Side-chain replacements in a minibinder against a Bacillota NERD domain protein

The starting design was a 77-residue minibinder that laid two helices against a NERD domain-containing protein from Bacillota. All structures and outcomes here came from a computational model and, however plausible, remain untested.

Target: MTNSEKLLSSFSENYFYKELVYADLKFTPTGGTEIELADLVINLEDIILAIQLKERNEKDRTQDKNIEEKWLKKKCKKAKEQIKDTISYITSEKVSFINARGKKTIINPSAEVVPLVVFENNSISEYEHLLRNHTNDGLAVNCISIYDFKLMCKQLLYPIEIIEYLKWREAFYKKN

Starting binder: DLKKELKKVFKDFTDEMRKLPYEFFDVDMQLDNKGKHSKDKDELEEEREDVVRKILRVFRRFRRELRDVYEDWVKNQ

Here is the predicted structure of the unmutated complex.
């Protein structure tokens, strides 16, 4: 687990109820090998926030904004495809995971999944003009920096408010 | 009107959520003070889970009420 993954998981456990936070999301699909479903899940039973994290490698990071913006576009596109797989597995597989309290829970296969891509790159501060907010096949996905994710969590007190806000953002991008 | 109905939904949600985080925190703090082998620990862990289930019920009601207000507004356009 990378430092950004640990930070995201630890922050979420301290900000949400640990009973609702899932960071160990490994499972073996039927006929396959072990995979990781997502980097983080906030599970509200009938609705789920599914998060993919993309962290810039410090050794590769530059001061060249063109290079770093290309990195962001590429990684967010990949994260959007990974979230499509996450949604497919949740709806088609009967999976169980262990929450941050060590309790085993079966993921509701009928749950509404709200996707979120979180990225970490200190060379990028303004980014919305750079990102397509949907996949090529029209799936709307929010992409935000880890800094903006932390701000959102500080401004919205409860997990349900975060999820409803992200759904509003998805609806806006789908219309545009 | 839509603004009035939304304000009511948020007020009801806020009123219901006024006590539940403190109930959770109170039980969680009691668990931090218990020894590993305390019999009261199992009961407190169940109580903590019960508070989370109450919170989830409030969340589901909030989602339903928001949806209902929006759908009624669209229907009356």
């Amino acid at each position: 687990m990378t430092n950004s993954e640990k930070l995201l998981s630890s922050f979420s456990e301290n900000y949400f109820y640990k009973e609702l936070v899932y960071a160990d999301l490994k499972f073996t699909p039927t006929g396959g090998t072990e995979i990781e479903l997502a980097d983080l899940v906030i599970n509200l039973e009938d609705i789920i926030l599914a998060i993919q994290l993309k962290e810039r490698n410090e050794k590769d990071r530059t001061q060249d904004k063109n290079i770093e913006e290309k990195w962001l576009k590429k990684k967010c596109k990949k994260a959007k495809e990974q979230i499509k797989d996450t949604i497919s597995y949740i709806t088609s597989e009967k999976v169980s995971f262990i929450n941050a309290r060590g309790k085993k829970t079966i993921i509701n296969p009928s749950a509404e999944v709200v996707p979120l891509v979180v990225f970490e790159n200190n060379s990028i501060s303004e980014y919305e003009h750079l990102l397509r907010n949907h996949t090529n096949d029209g799936l709307a996905v929010n992409c935000i920096s880890i800094y903006d994710f932390k701000l959102m969590c500080k401004q919205l007190l409860y997990p349900i408010e975060i999820i409803e806000y992200l759904k509003w953002r998805e609806a806006f991008y789908k219309k545009n | 009107d839509l603004k009035k109905e939304l304000k009511k939904v948020f007020k009801d949600f806020t009123d219901e959520m006024r006590k539940l985080p403190y109930e959770f925190f109170d039980v969680d703090m009691q668990l931090d003070n218990k020894g590993k082998h305390s019999k009261d620990k199992d009961e407190l862990e169940e109580e903590r889970e019960d508070v989370v289930r109450k919170i989830l019920r409030v969340f589901r009601r909030f989602r339903r009420e928001l949806r209902d207000v929006y759908e009624d507004w669209v229907k009356n356009q």

The binder's first helix touched target Tyr17, Tyr158, Ile160 and Glu161. Its second helix covered target Leu20, Leu44 and Ile160 with hydrophobic side chains, flanked by arginines paired with target carboxylates. Each mutant was compared with the working design, meaning the best one so far.

Glu49Arg/Ile55Leu, both in the second helix, ranked far lower and gave no reliable pose. Glu49 had only grazed target Lys103, while Ile55 had packed against target Tyr17. Positive charge near the lysine or altered branching against the ring could have been responsible.

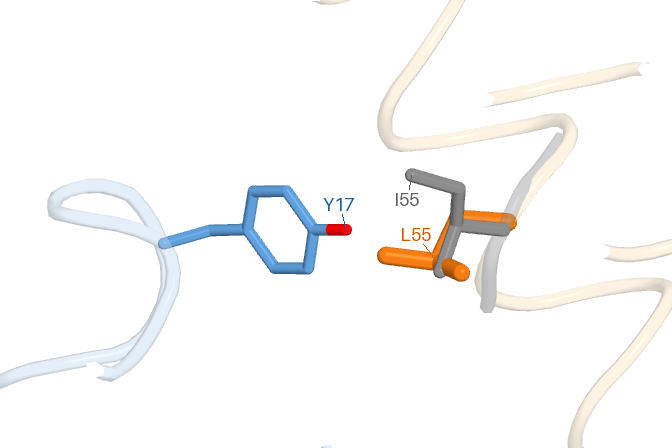
Ile55Leu beside target Tyr17, overlaid on the earlier pose, with the old side chain gray, the new one orange and target residues blue. Only one of the repeated predictions is pictured each time, with dashes for its possible hydrogen bonds; the description keeps to bonds found in a majority of the models.

Phe59Val/Arg63Val also came out far behind in the prediction, with no dependable placement. In the second helix, Phe59 had covered target Leu44, Tyr158, Pro159 and Ile160, and Arg63 had formed salt bridges with target Asp46, Glu112 and Glu164. Valine probably lacked the reach for either job, besides being uncharged.

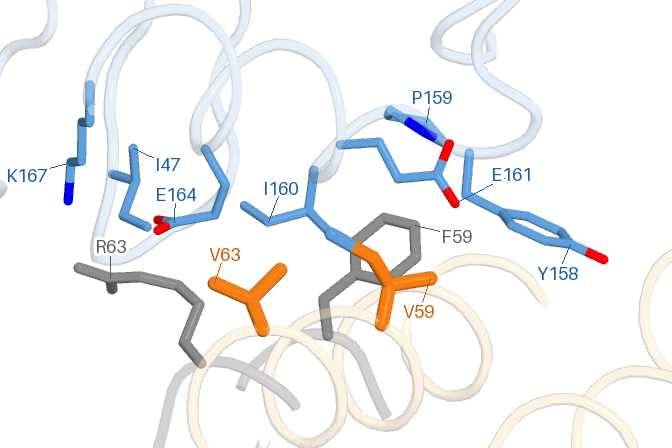
Phe59Val and Arg63Val with target Ile47, Tyr158, Pro159, Ile160 and Glu164.

With Phe13Val/Met17Ala/Arg48Glu, the modelled interface deteriorated sharply and the pose became uncertain. The first-helix replacements shortened side chains that had rested on target Tyr158 and, for Phe13, on Ile160 and Glu161. The second-helix replacement put an acid where Arg48 had paired with target Glu19. Lost packing and repulsion were both plausible causes.

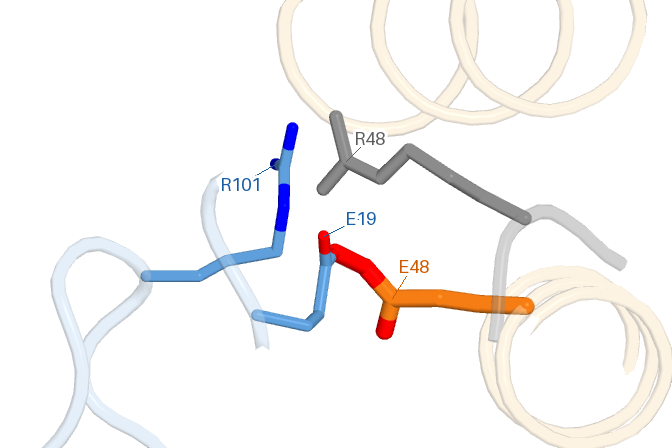
Arg48Glu with target Glu19 and Arg101.

Phe62Val underperformed in silico. This second-helix phenylalanine had packed against target Ile160, which valine hardly reached. Binder Phe13 also lost target Glu161, and binder Arg63 its salt bridge to Glu164, suggesting that the ring supported its neighbours.

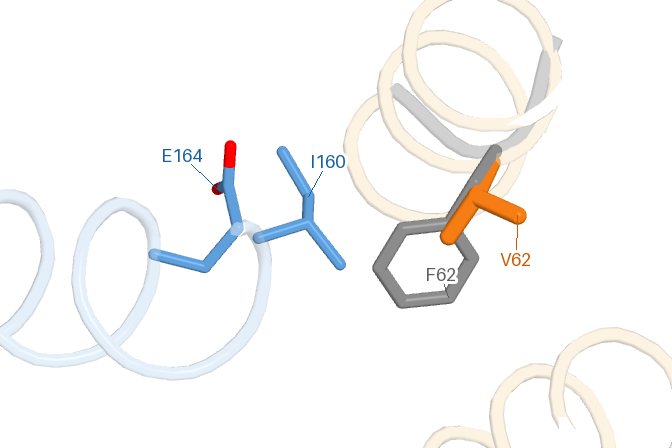
Phe62Val with target Ile160 and Glu164.

Phe59Leu was predicted to bind worse, and the model could not place it with confidence. Leucine kept the hydrophobic character but apparently could not replace the broad ring between target Leu44 and the Tyr158 to Ile160 stretch.

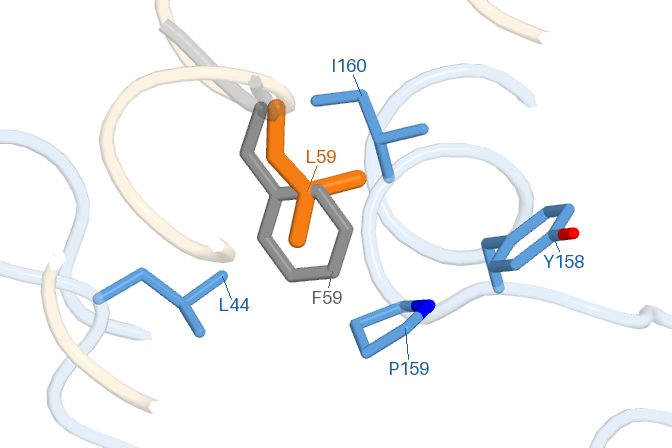
Phe59Leu with target Leu44, Tyr158, Pro159 and Ile160.

Phe62Glu ranked lower, again without a trustworthy pose. A carboxylate was presumably a poor substitute for the ring against target Ile160, especially with target Glu164 nearby.

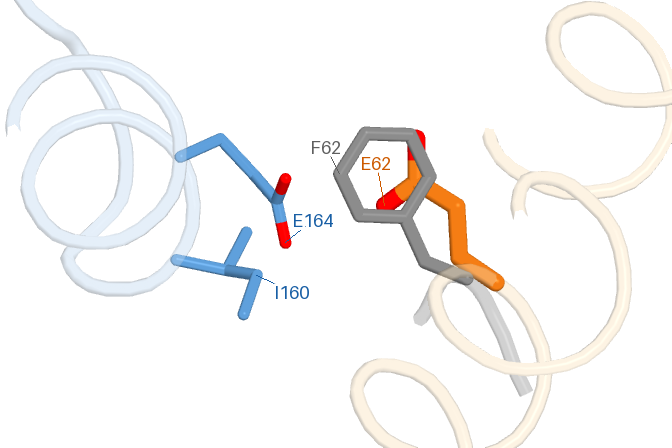
Phe62Glu with target Ile160 and Glu164.

Leu56Arg/Phe59Met fell far behind in the prediction and had no settled position. Leu56, in the second helix, had lain against target Leu20, Leu44 and Glu45. Arginine brought charge to that largely hydrophobic spot while methionine removed the neighbouring ring, and either might have hurt.

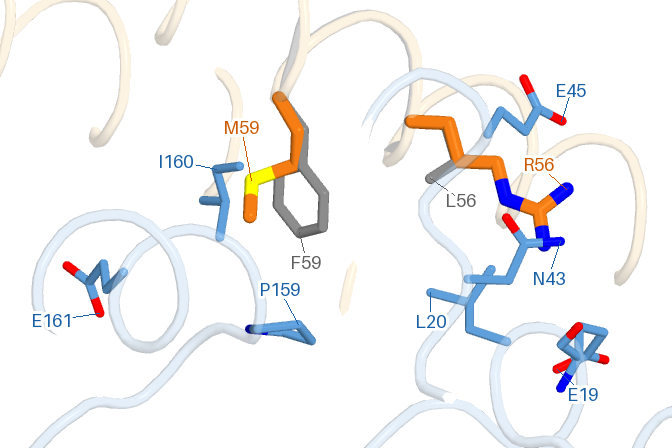
Leu56Arg and Phe59Met overlaid on the earlier pose, with target Leu20, Glu45, Pro159 and Ile160.

Phe59Met/Phe62Asn/Arg63Gln underperformed in silico, leaving the binding mode unclear. It removed both second-helix rings around target Ile160, along with the charge behind Arg63's salt bridges, so no single loss could be blamed.

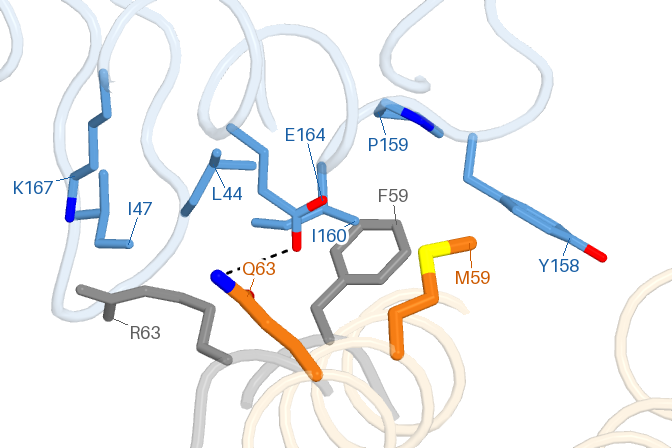
Phe59Met and Arg63Gln with target Leu44, Ile47, Ile160 and Glu164.

The modelled interface deteriorated with Phe62Asp. Aspartate made no lasting target contact, and the binder shifted. Binder Phe10 gained target Glu161 and binder Val52 gained target Tyr17, but Phe13 left Ile160 and Glu161, and Arg63 lost its salt bridge to Asp46. A short acid seemed unable to hold this region as the ring had.

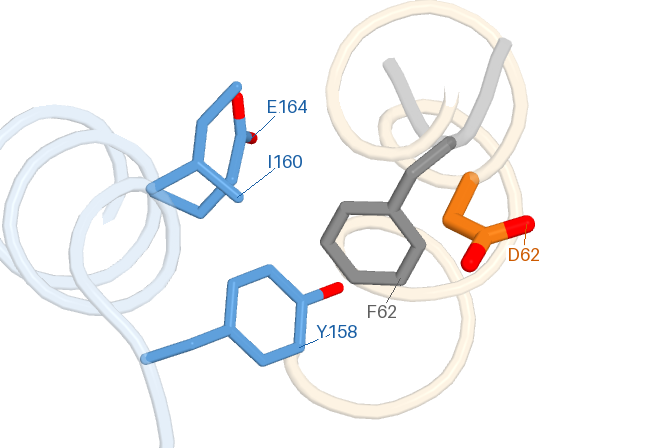
Phe62Asp with target Tyr158, Ile160 and Glu164.

Leu56Phe was predicted to bind much worse and yielded no convincing pose. Since the side chain stayed hydrophobic, the likely problem was fit, with too little room for a ring among target Leu20, Leu44 and Glu45.

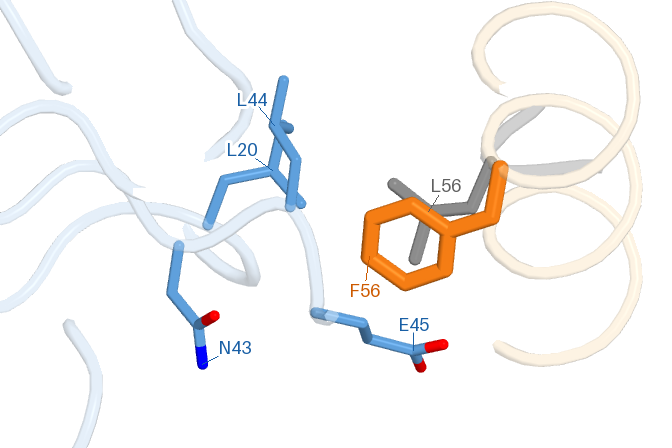
Leu56Phe with target Leu20, Leu44 and Glu45.

Arg48Trp/Arg63Met ranked far lower, with its placement unresolved. Both arginines had been near like charges, target Arg101 and Lys167 respectively. Any relief from neutralising them was probably outweighed by the lost salt bridges or by tryptophan's bulk.

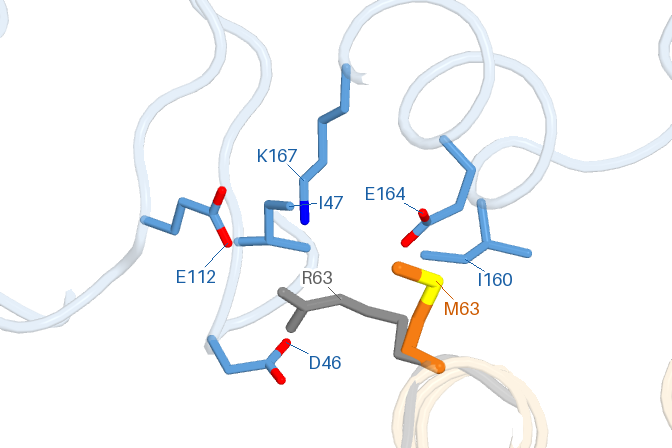
Arg63Met overlaid on the earlier pose, with target Asp46, Glu112, Glu164 and Lys167.

Phe62Met came out behind in the prediction. Methionine only brushed target Ile160, and packing was lost between binder Phe13 and target Glu161, Phe59 and Leu44, and Leu66 and Glu164. A flexible hydrophobic chain apparently braced the region less well than a ring.

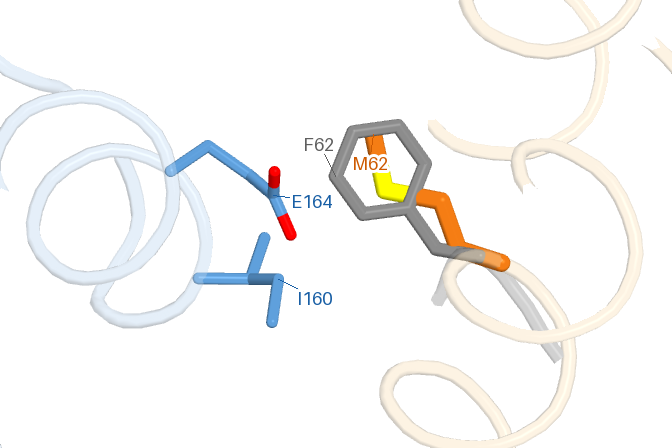
Phe62Met with target Ile160 and Glu164.

Phe13Tyr ranked higher and became the working design. The first-helix ring still packed against target Ile160 and Glu161, though no longer Tyr158, and now hydrogen-bonded to Glu161. Binder Pro21 picked up target Tyr158 and Val52 picked up target Tyr17, while Arg63 lost its salt bridge to Glu164. The hydroxyl probably helped by adding a polar contact without giving up the ring.

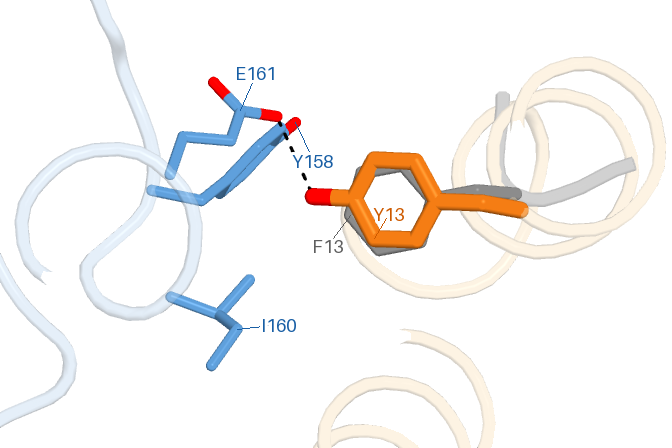
Phe13Tyr with target Tyr158, Ile160 and Glu161.

The modelled interface improved with Thr14Arg/Arg18Glu/Pro21Asn, all in the first helix, and the set was carried forward. Neither Thr14 nor Arg18 had made steady target contact. Arg14 now packed against target Leu157 and paired with Glu161, whereas Glu18 merely skimmed Tyr158. Asn21 kept proline's contact with Tyr158 and added a hydrogen bond to target Tyr17. Arg63 regained its salt bridge to Glu164, and Val52 lost target Tyr17. The new polar contacts, or removing a proline from a helix, may have helped, but no replacement was tested alone.

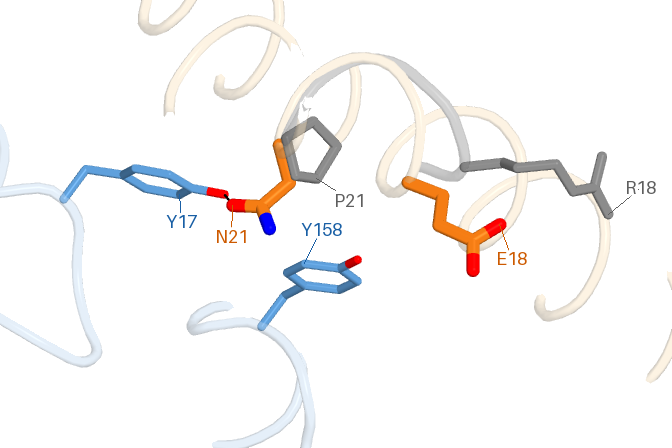
Pro21Asn and Arg18Glu with target Tyr17 and Tyr158.

Phe24Tyr/Phe62Tyr outperformed the working design in silico and replaced it. In the first helix, Tyr24 retained the packing on target Tyr17 and Glu19 and added hydrogen bonds to Glu19 and Arg101. Tyr62 had only marginal contact with target Ile160, but binder Phe10 gained Ile160 and Glu164. Tyr13's hydrogen bond moved from Glu161 to the Ile160 backbone, and Arg63 again lost Glu164. Tyr24's bonds offered a plausible explanation, although the pair was never separated. If a ring mattered at binder position 62, it may have been more for support than for direct contact.

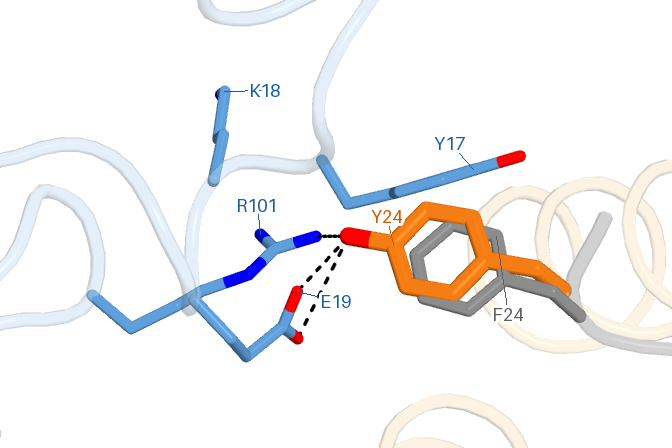
Phe24Tyr with target Tyr17, Glu19 and Arg101.

Met17Gly/Leu31Ala was predicted to bind much worse. In the first helix, Met17 had spanned target Tyr17 and Tyr158, whereas glycine scarcely touched Tyr158. Binder Phe10 lost target Ile160, and Tyr13 lost both its contact with Tyr158 and its backbone hydrogen bond. Glycine probably left a gap and loosened the helix. Neither Leu31 nor Ala31 made steady target contact, though an effect on the fold remained possible.

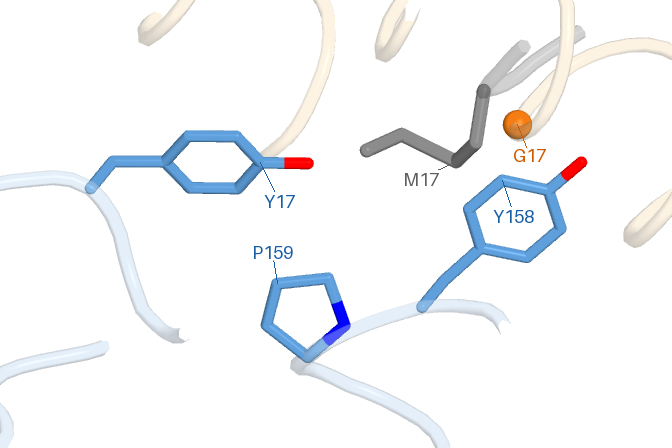
Met17Gly with target Tyr17, Tyr158 and Pro159.

Val9Ile/Phe25Tyr, both in the first helix, ranked about level and was not kept. Position 9 stayed clear of the target. Tyr25 preserved the packing against target Tyr17 and added a hydrogen bond to the backbone of target Asn14. The contacts did not explain why this brought no gain.

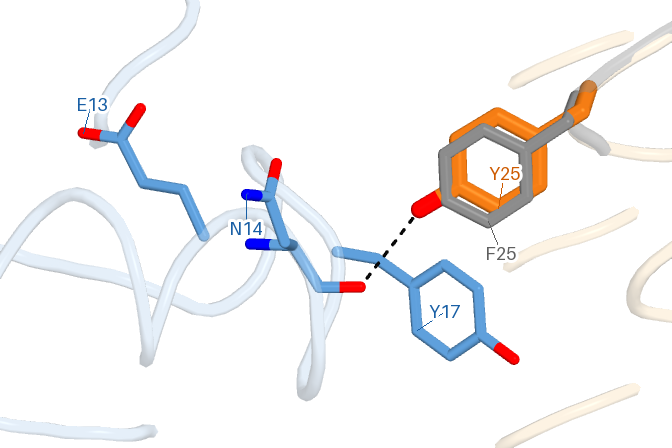
Phe25Tyr with target Glu13, Asn14 and Tyr17.

The best design overall was Phe13Tyr/Thr14Arg/Arg18Glu/Pro21Asn/Phe24Tyr/Phe62Tyr. It ranked far higher than the start, with a confidently predicted interface.

Final binder: DLKKELKKVFKDYRDEMEKLNYEYFDVDMQLDNKGKHSKDKDELEEEREDVVRKILRVFRRYRRELRDVYEDWVKNQ

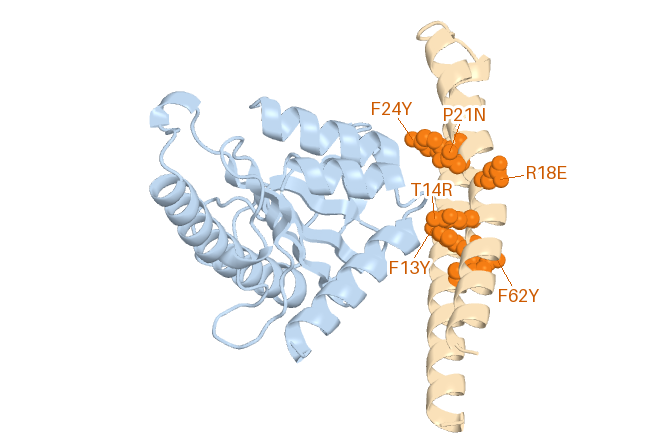
The final complex, with the target pale blue, the binder pale orange and side chains that differ from the start as orange spheres.

The predictions favored a hydrophobic centre with well-fitted side chains: leucine at binder position 56 against target Leu20 and Leu44, phenylalanine at 59 against Leu44, Pro159 and Ile160, and an aromatic at 62. They also supported, from combined replacements only, keeping Met17 against the target's tyrosines and Arg48 and Arg63 against its carboxylates.

Around that centre, they favored side chains that both packed and made polar bonds. Tyr13, beside target Ile160 and Glu161, had the most direct support. Arg14 toward target Glu161, Asn21 toward target Tyr17, and Tyr24 toward target Glu19 and Arg101 each belonged to a favorable combination. The predictions argued against smaller side chains at 59, a ring or charge at 56, acidic or aliphatic residues at 62, and combinations that removed the salt bridges or cut back Met17.